Changing a nanobody against a carboxymuconolactone decarboxylase-like protein

Our target is a bacterial carboxymuconolactone decarboxylase-like domain-containing protein: MSENYDFKNLEPDGMTFMLTHRKEVMVSYMKMVGSLGEHLDEKTKQLIMLALQMTSPSPQAIKVIVPKALRAGATRDEILDAMILTVPSVGISTVLRILPDVLTALAEFAGDGG

The starting nanobody, numbered sequentially along the chain, is: EVQLVESGGGLVQAGGFLRLSCELRGSISSTDLIAWFRQAPGKEREFVAGMVGFTLYAEFVKGRFTISRDNAKSTVYLQMSSLKPEDTAIYFCARLPFPIGYNSPADYDYWGRGTQVTVSS

Modelled complex:
């Protein structure tokens, strides 16, 4: 029997919807993500994920990914190189467009005292 | 701003019980994953259990621990039973605001200071 929704009263937040009404999907997805990269250290995984983000970059995603890579032990130069390495595939214009967001995220993490 | 405050650690004999508490302070959403990690001397932090509308457990838990949440008290608990000397570690509470993954410490943006659990044989 499928779950019935009152669409007029649903919370319009995607994460809330998925965690509430598609729990099995979210559990399966999170377990799948948690099993990835068995033979890679966390730094390497985060640098790869940053590079993949360059195929469809967004400022919001950069704000999550850059701090994650830093916490995993990546240096600022490693993060910049992972992004710049993608130029032959995604084009220099793509890299130049998102670079300010990356630089801002790097500066905010390094300057965070609070 | 987010703060996580652990309590409930201590010394217990093998086979014993402990209940750890993590008080959640600040702006914490119902979609945030709240998790327990542990770190034994000389080892890296490892995921123990997490909760975000459903529960996740590391394989080594094998039904011995239960995570739960009391929203009225803004507190997440880790009920530990059948404790083993291998469970000796500092236990940390942590928050992940957009839970796509769950078992990497790098995913989590806020951490408590930890509470020591020591299980004697």
């Amino acid at each position: 029997m499928s779950e019935n929704y009152d669409f007029k009263n649903l919370e319009p937040d995607g994460m809330t919807f998925m965690l509430t009404h598609r729990k099995e999907v979210m559990v399966s997805y999170m377990k799948m993500v948690g099993s990835l990269g068995e033979h890679l250290d966390e730094k390497t995984k985060q640098l790869i994920m940053l590079a993949l983000q360059m195929t469809s970059p967004s400022p919001q995603a950069i704000k999550v990914i850059v701090p994650k890579a830093l916490r995993a032990g990546a240096t600022r130069d490693e993060i910049l190189d992972a992004m710049i390495l993608t130029v032959p595939s995604v084009g220099i214009s793509t890299v130049l467009r998102i670079l300010p967001d990356v630089l801002t995220a790097l500066a905010e993490f390094a300057g965070d005292g609070g | 701003e987010v703060q996580l405050v652990e309590s409930g650690g201590g010394l217990v004999q093998a086979g014993g019980f402990l209940r750890l508490s993590c008080e959640l302070r600040g702006s914490i959403s119902s979609t945030d994953l709240i998790a327990w990690f542990r770190q034994a001397p000389g080892k890296e932090r490892e995921f123990v259990a997490g909760m975000v509308g459903f529960t996740l457990y590391a394989e080594f838990v094998k039904g011995r621990f239960t995570i739960s949440r009391d929203n009225a008290k803004s507190t997440v608990y880790l009920q530990m039973s059948s404790l083993k000397p291998e469970d000796t570690a500092i236990y940390f509470c942590a928050r992940l605001p957009f839970p796509i993954g769950y078992n990497s410490p790098a995913d989590y943006d806020y951490w408590g200071r930890g509470t020591q659990v020591t299980v004697s044989s």

Every structure and every effect on binding here is a prediction, resting on how a model scores the interface and not on measurement.

Design 1. We begin in CDR3, changing Y to D at position 102 and D to W at position 107. The predicted loss is large. In the starting design, our first incumbent, Y102 rests against the target's M30 and D107 forms a salt bridge with its K68. The variant has no reliable placement. Putting a charge beside methionine and removing an ion pair could each be costly, but we cannot separate them.

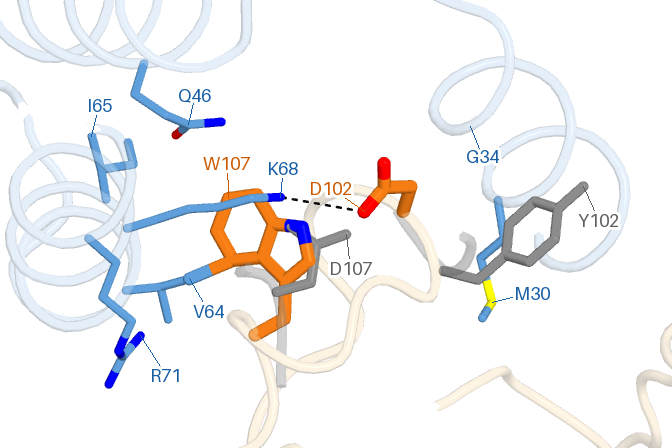
Y to D at 102 and D to W at 107, with old side chains gray, new ones orange and target residues, including M30, K68 and R71, blue. Throughout, dashed lines are the polar contacts of just the one model drawn; some don't hold up in repeat predictions, and the text doesn't count them.

Design 2. Next come T to L at position 31, in CDR1, and F to V at position 54, in CDR2. This design is far inferior by the score. T31 lies against the target's M15, T16 and L19, while F54 covers a helical surface formed by L19, K23, M26, V27 and M30. Valine is probably too small to replace that ring, though the model cannot settle on a complex and leucine may share the blame.

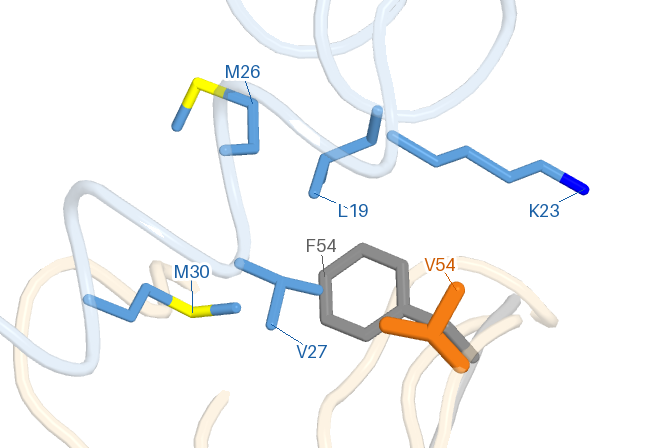
F to V at 54, with target L19, K23, M26, V27 and M30.

Design 3. We change F to Y at position 98, in CDR3, and the score is essentially level with the incumbent's. Either ring touches the target's M15, so the extra hydroxyl seems tolerated without adding anything. We keep the starting design.

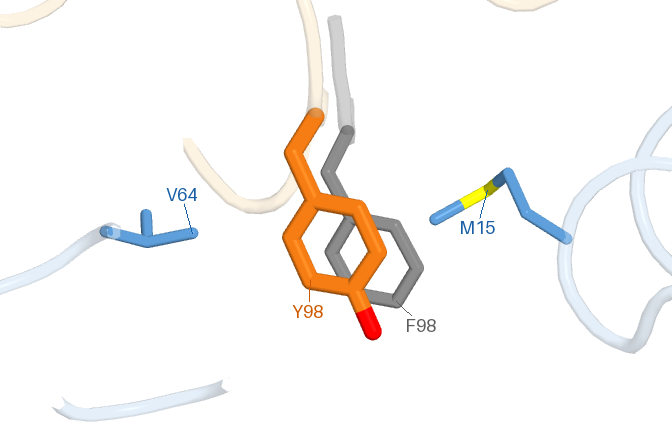
F to Y at 98, with target M15 and V64.

Design 4. F to Y at position 54, together with A to D at position 106 in CDR3, brings a large predicted loss. The variant's placement is uncertain, so we reason from the incumbent. A hydroxyl may suit F54's largely nonpolar surroundings poorly. A106 nestles against the target's E42, R71 and A72, where aspartate could be repelled by the glutamate. Either change might be responsible.

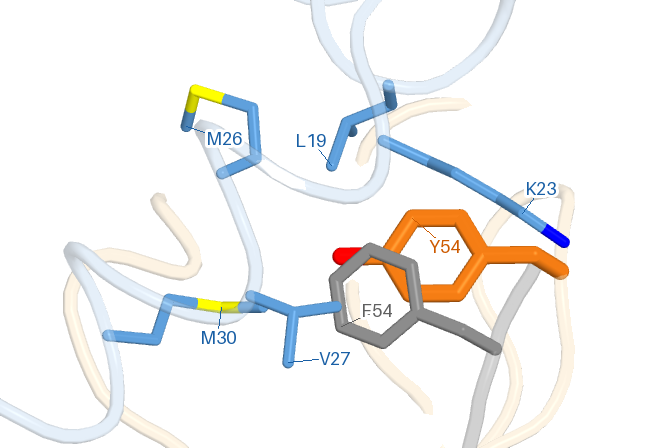
F to Y at 54, with target L19, K23, M26, V27 and M30.

Design 5. Within CDR3, we change Y to R at position 102 and Y to L at position 108. By the score, the result is far inferior. In the incumbent, Y102 meets the target's M30, and the backbone of Y108 hydrogen bonds to its R71. No dependable complex emerges. Charge may be unwelcome at 102, but both charged replacements come with a second change, so that remains a guess.

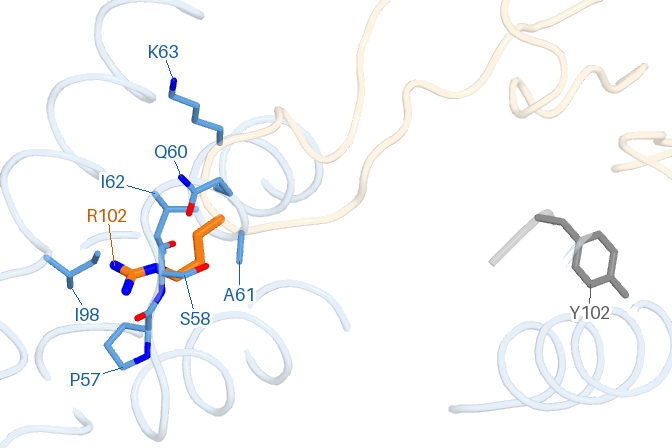
Y to R at 102, with the variant laid onto the earlier design's pose and target residues including P57, S58, Q60 and I62.

Design 6. Changing only P to A at position 99, in CDR3, gives a predicted loss. Proline sits against the target's M15 and M30, whereas the alanine variant cannot be placed with confidence. The ring offers nonpolar surface and restricts the backbone, and alanine plausibly falls short on both counts.

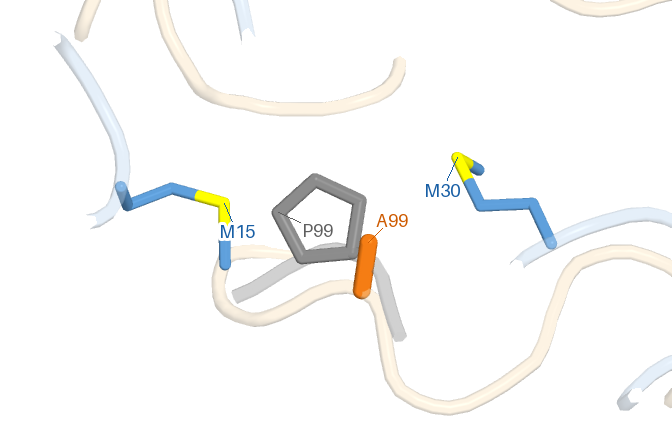
P to A at 99, with target M15 and M30.

Design 7. Now we change A to V at position 106 and D to S at position 107. This design is superior by the score and becomes the incumbent. Valine keeps alanine's contacts with the target's E42, R71 and A72, including the backbone hydrogen bond to R71, and may fill the space better. Serine only grazes K68 and R71, giving up the salt bridge but also removing a negative charge near E42. Elsewhere, the binder's G53 gains a backbone hydrogen bond to K23, P99 reaches L19, and Y102 reaches K31. The credit belongs to the pair.

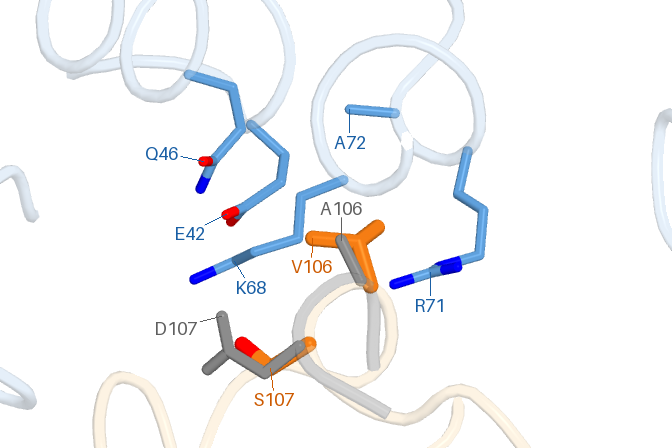
A to V at 106 and D to S at 107, with target E42, Q46, K68, R71 and A72.

Design 8. With P to G at position 99 and V to I at position 106, we get a predicted loss. Proline touches the target's M15, L19 and M30, but glycine scarcely brushes M30. Isoleucine retains valine's contacts and adds Q46, while the binder's S104 loses its hydrogen bond to E42. Design 6 makes the missing proline a likely cause, without clearing isoleucine.

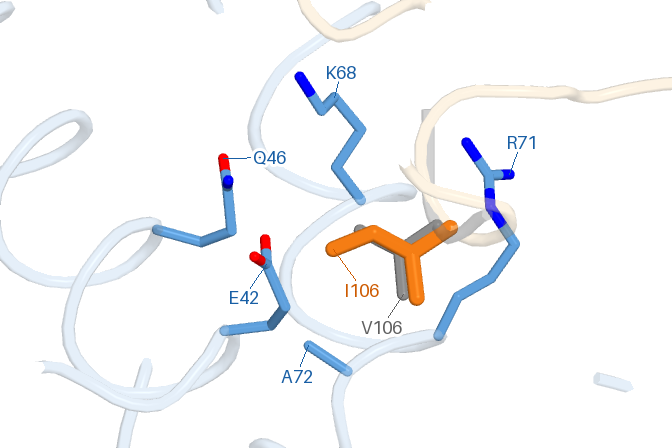
V to I at 106, with target E42, Q46, K68, R71 and A72.

Design 9. P to S at position 99, on its own, is inferior by the score. Serine trades proline's nonpolar contacts with the target's M15, L19 and M30 for a hydrogen bond to K68, apparently a poor exchange. Alanine, glycine and serine are all small and more flexible than proline, which suggests that the ring's shape or stiffness matters.

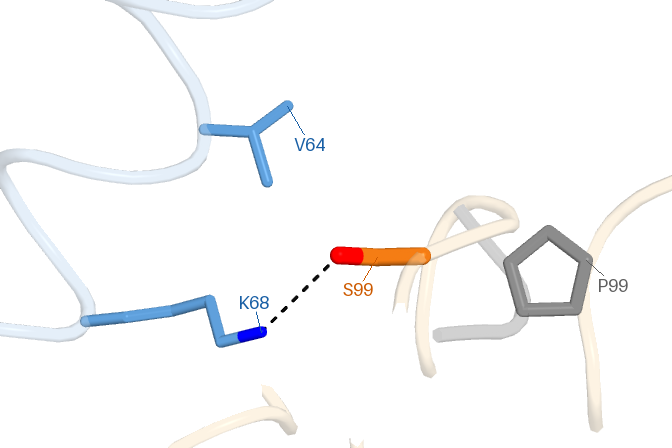
P to S at 99, with the old binder laid onto the new pose and target V64 and K68.

Design 10. We change L to T at position 96, near the start of CDR3. It is a predicted gain, and we carry it forward. Neither residue makes steady contact with the target, so direct contacts do not explain this. Other binder residues do shift: F98 moves from the target's M15 to V64, I100 picks up M15, V106 picks up K68, and Y102 leaves K31. Perhaps the smaller, branched threonine alters how the loop sits.

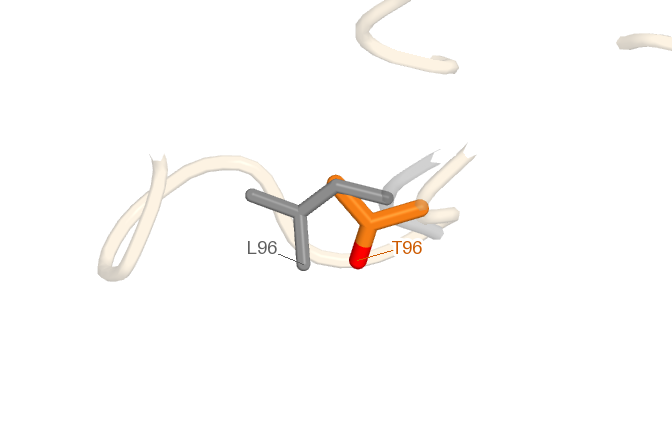
L to T at 96, with no target residue close enough to draw.

Design 11. S to N at position 104, in CDR3, leaves the score about unchanged. Both side chains hydrogen bond to the target's E42, so either small polar donor seems adequate. Meanwhile the target's K31 exchanges its contact with the binder's L56 for one with Y102. Serine stays.

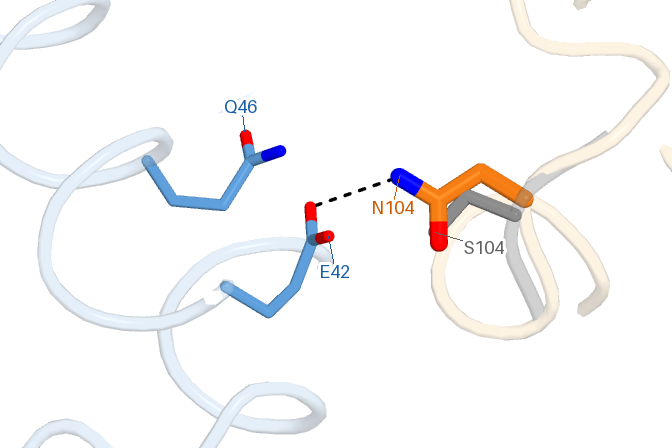
S to N at 104, with target E42 and Q46.

Design 12. Here we change T to I at position 31 and G to S at position 53, in CDR2. The design ties with the incumbent, roughly, and is not kept. Isoleucine, branched like threonine, meets the same target residues, M15, T16 and L19. Serine preserves the backbone hydrogen bond to K23, leans against that residue, and adds a hydrogen bond to the backbone of L19. Extra contacts, then, need not bring a predicted gain.

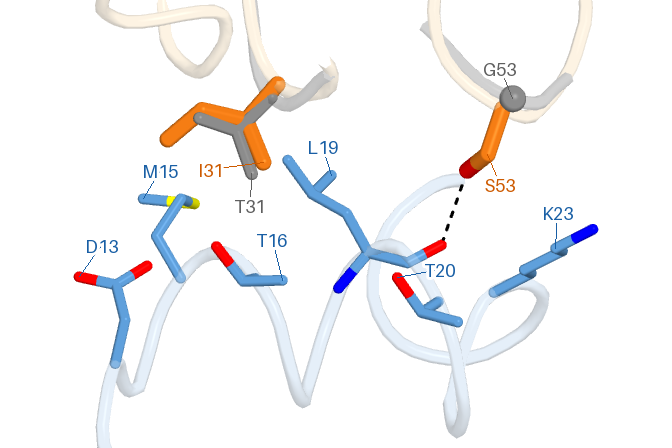
T to I at 31 and G to S at 53, with target M15, T16, L19 and K23.

Design 13. A single change, Y to G at position 108, produces a large predicted loss. The incumbent's tyrosine makes only glancing contact with the target's R71, yet without it the model finds no convincing complex. So slight a contact hardly explains the result. Tyrosine may support CDR3 from within the nanobody, which would also fit the leucine variant in design 5.

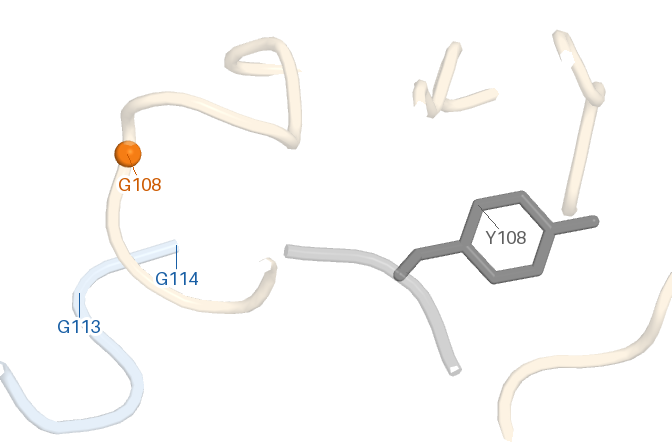
Y to G at 108, with the variant laid onto the earlier design's pose and target G113 and G114.

Design 14. We pair T to P at position 31 with L to F at position 56, in CDR2. The pair is inferior by the score. Proline holds on to the target's M15 but gives up T16 and L19, and phenylalanine touches M30 where leucine touched K31. The binder's S30 gains a hydrogen bond to T16, which seems not to compensate. Either change could be at fault.

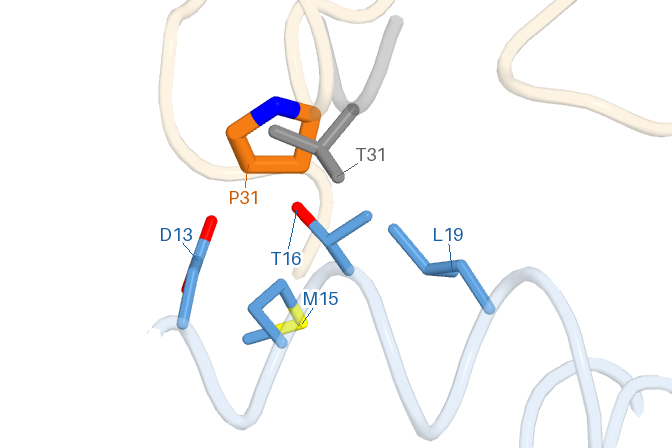
T to P at 31, with target D13, M15, T16 and L19.

Design 15. T to W at position 31 and V to M at position 52, in CDR2, amount to a predicted loss. Tryptophan keeps the target's T16 and L19 but exchanges M15 for T20, while methionine touches L19 as valine does. The binder's F54 loses M26 and its P99 loses L19, so the added bulk may be nudging neighbours out of place.

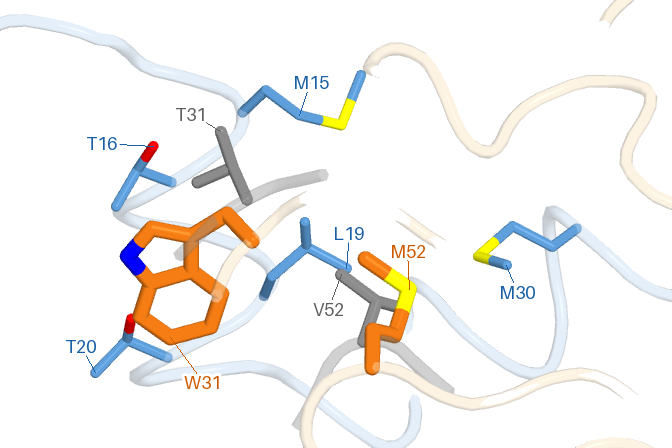
T to W at 31 and V to M at 52, with target M15, T16, L19, T20 and M30.

Design 16. We change F to Y at position 98 and S to D at position 107. By the score this is superior, and it takes over as incumbent. Tyrosine rests against the target's V64, as phenylalanine does. Aspartate replaces serine's faint contacts with the salt bridge to K68, while the binder's T31 lets go of M15 and V106 of K68. Since tyrosine is neutral in design 3, the salt bridge is the likelier contributor, though that comparison uses a different background.

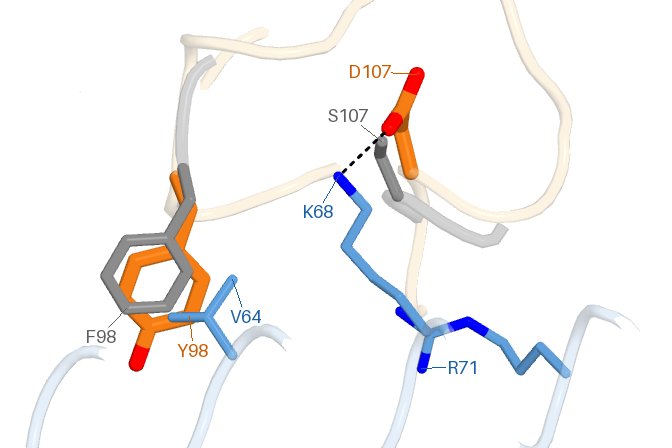
F to Y at 98 and S to D at 107, with target V64, K68 and R71.

Design 17. Changing V to L at position 106 gives a predicted loss. Leucine keeps valine's contacts and adds the target's K68, and the binder's T31 regains M15. However, S104 loses its hydrogen bond to E42, N103 no longer nestles against G34, and L56 parts from K31. The S104 bond also disappears in design 8, with isoleucine here, suggesting that side chains larger than valine displace the loop.

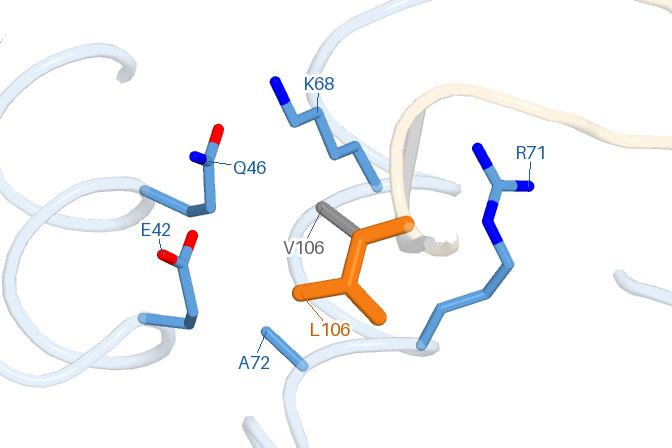
V to L at 106, with target E42, Q46, K68, R71 and A72.

The best overall is design 16, far superior to the start by the score and with a confidently predicted interface. It carries L to T at position 96, F to Y at position 98 and A to V at position 106, with the original D107 restored.

Its sequence is: EVQLVESGGGLVQAGGFLRLSCELRGSISSTDLIAWFRQAPGKEREFVAGMVGFTLYAEFVKGRFTISRDNAKSTVYLQMSSLKPEDTAIYFCARTPYPIGYNSPVDYDYWGRGTQVTVSS

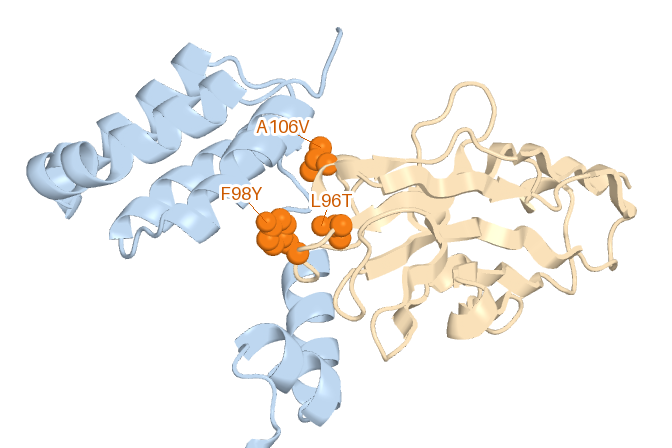
The whole final complex, with the target pale blue, the binder pale orange and side chains that differ from the start as orange spheres.

So what does this target want? Along its helical surface from M15 to V33, the predictions favor nonpolar cover from the binder's F54, P99, I100 and Y102, with compact, branched residues at 31 and 52. Proline at 99 is directly supported, while the evidence at 31, 52, 54 and 102 comes from paired changes, and I100 is never varied. Either phenylalanine or tyrosine serves at 98.

On the charged side, the predictions favor a small hydrogen bond donor at 104 for the target's E42, valine at 106 against R71 and A72, and probably aspartate at 107 for K68. They also favor T96 and Y108, which make little or no direct contact and may shape the loop. They argue against small, flexible residues at 99, glycine at 108 and anything bulkier than valine at 106. More tentatively, they discourage replacing F54, putting proline or tryptophan at 31, or placing a charge at 102.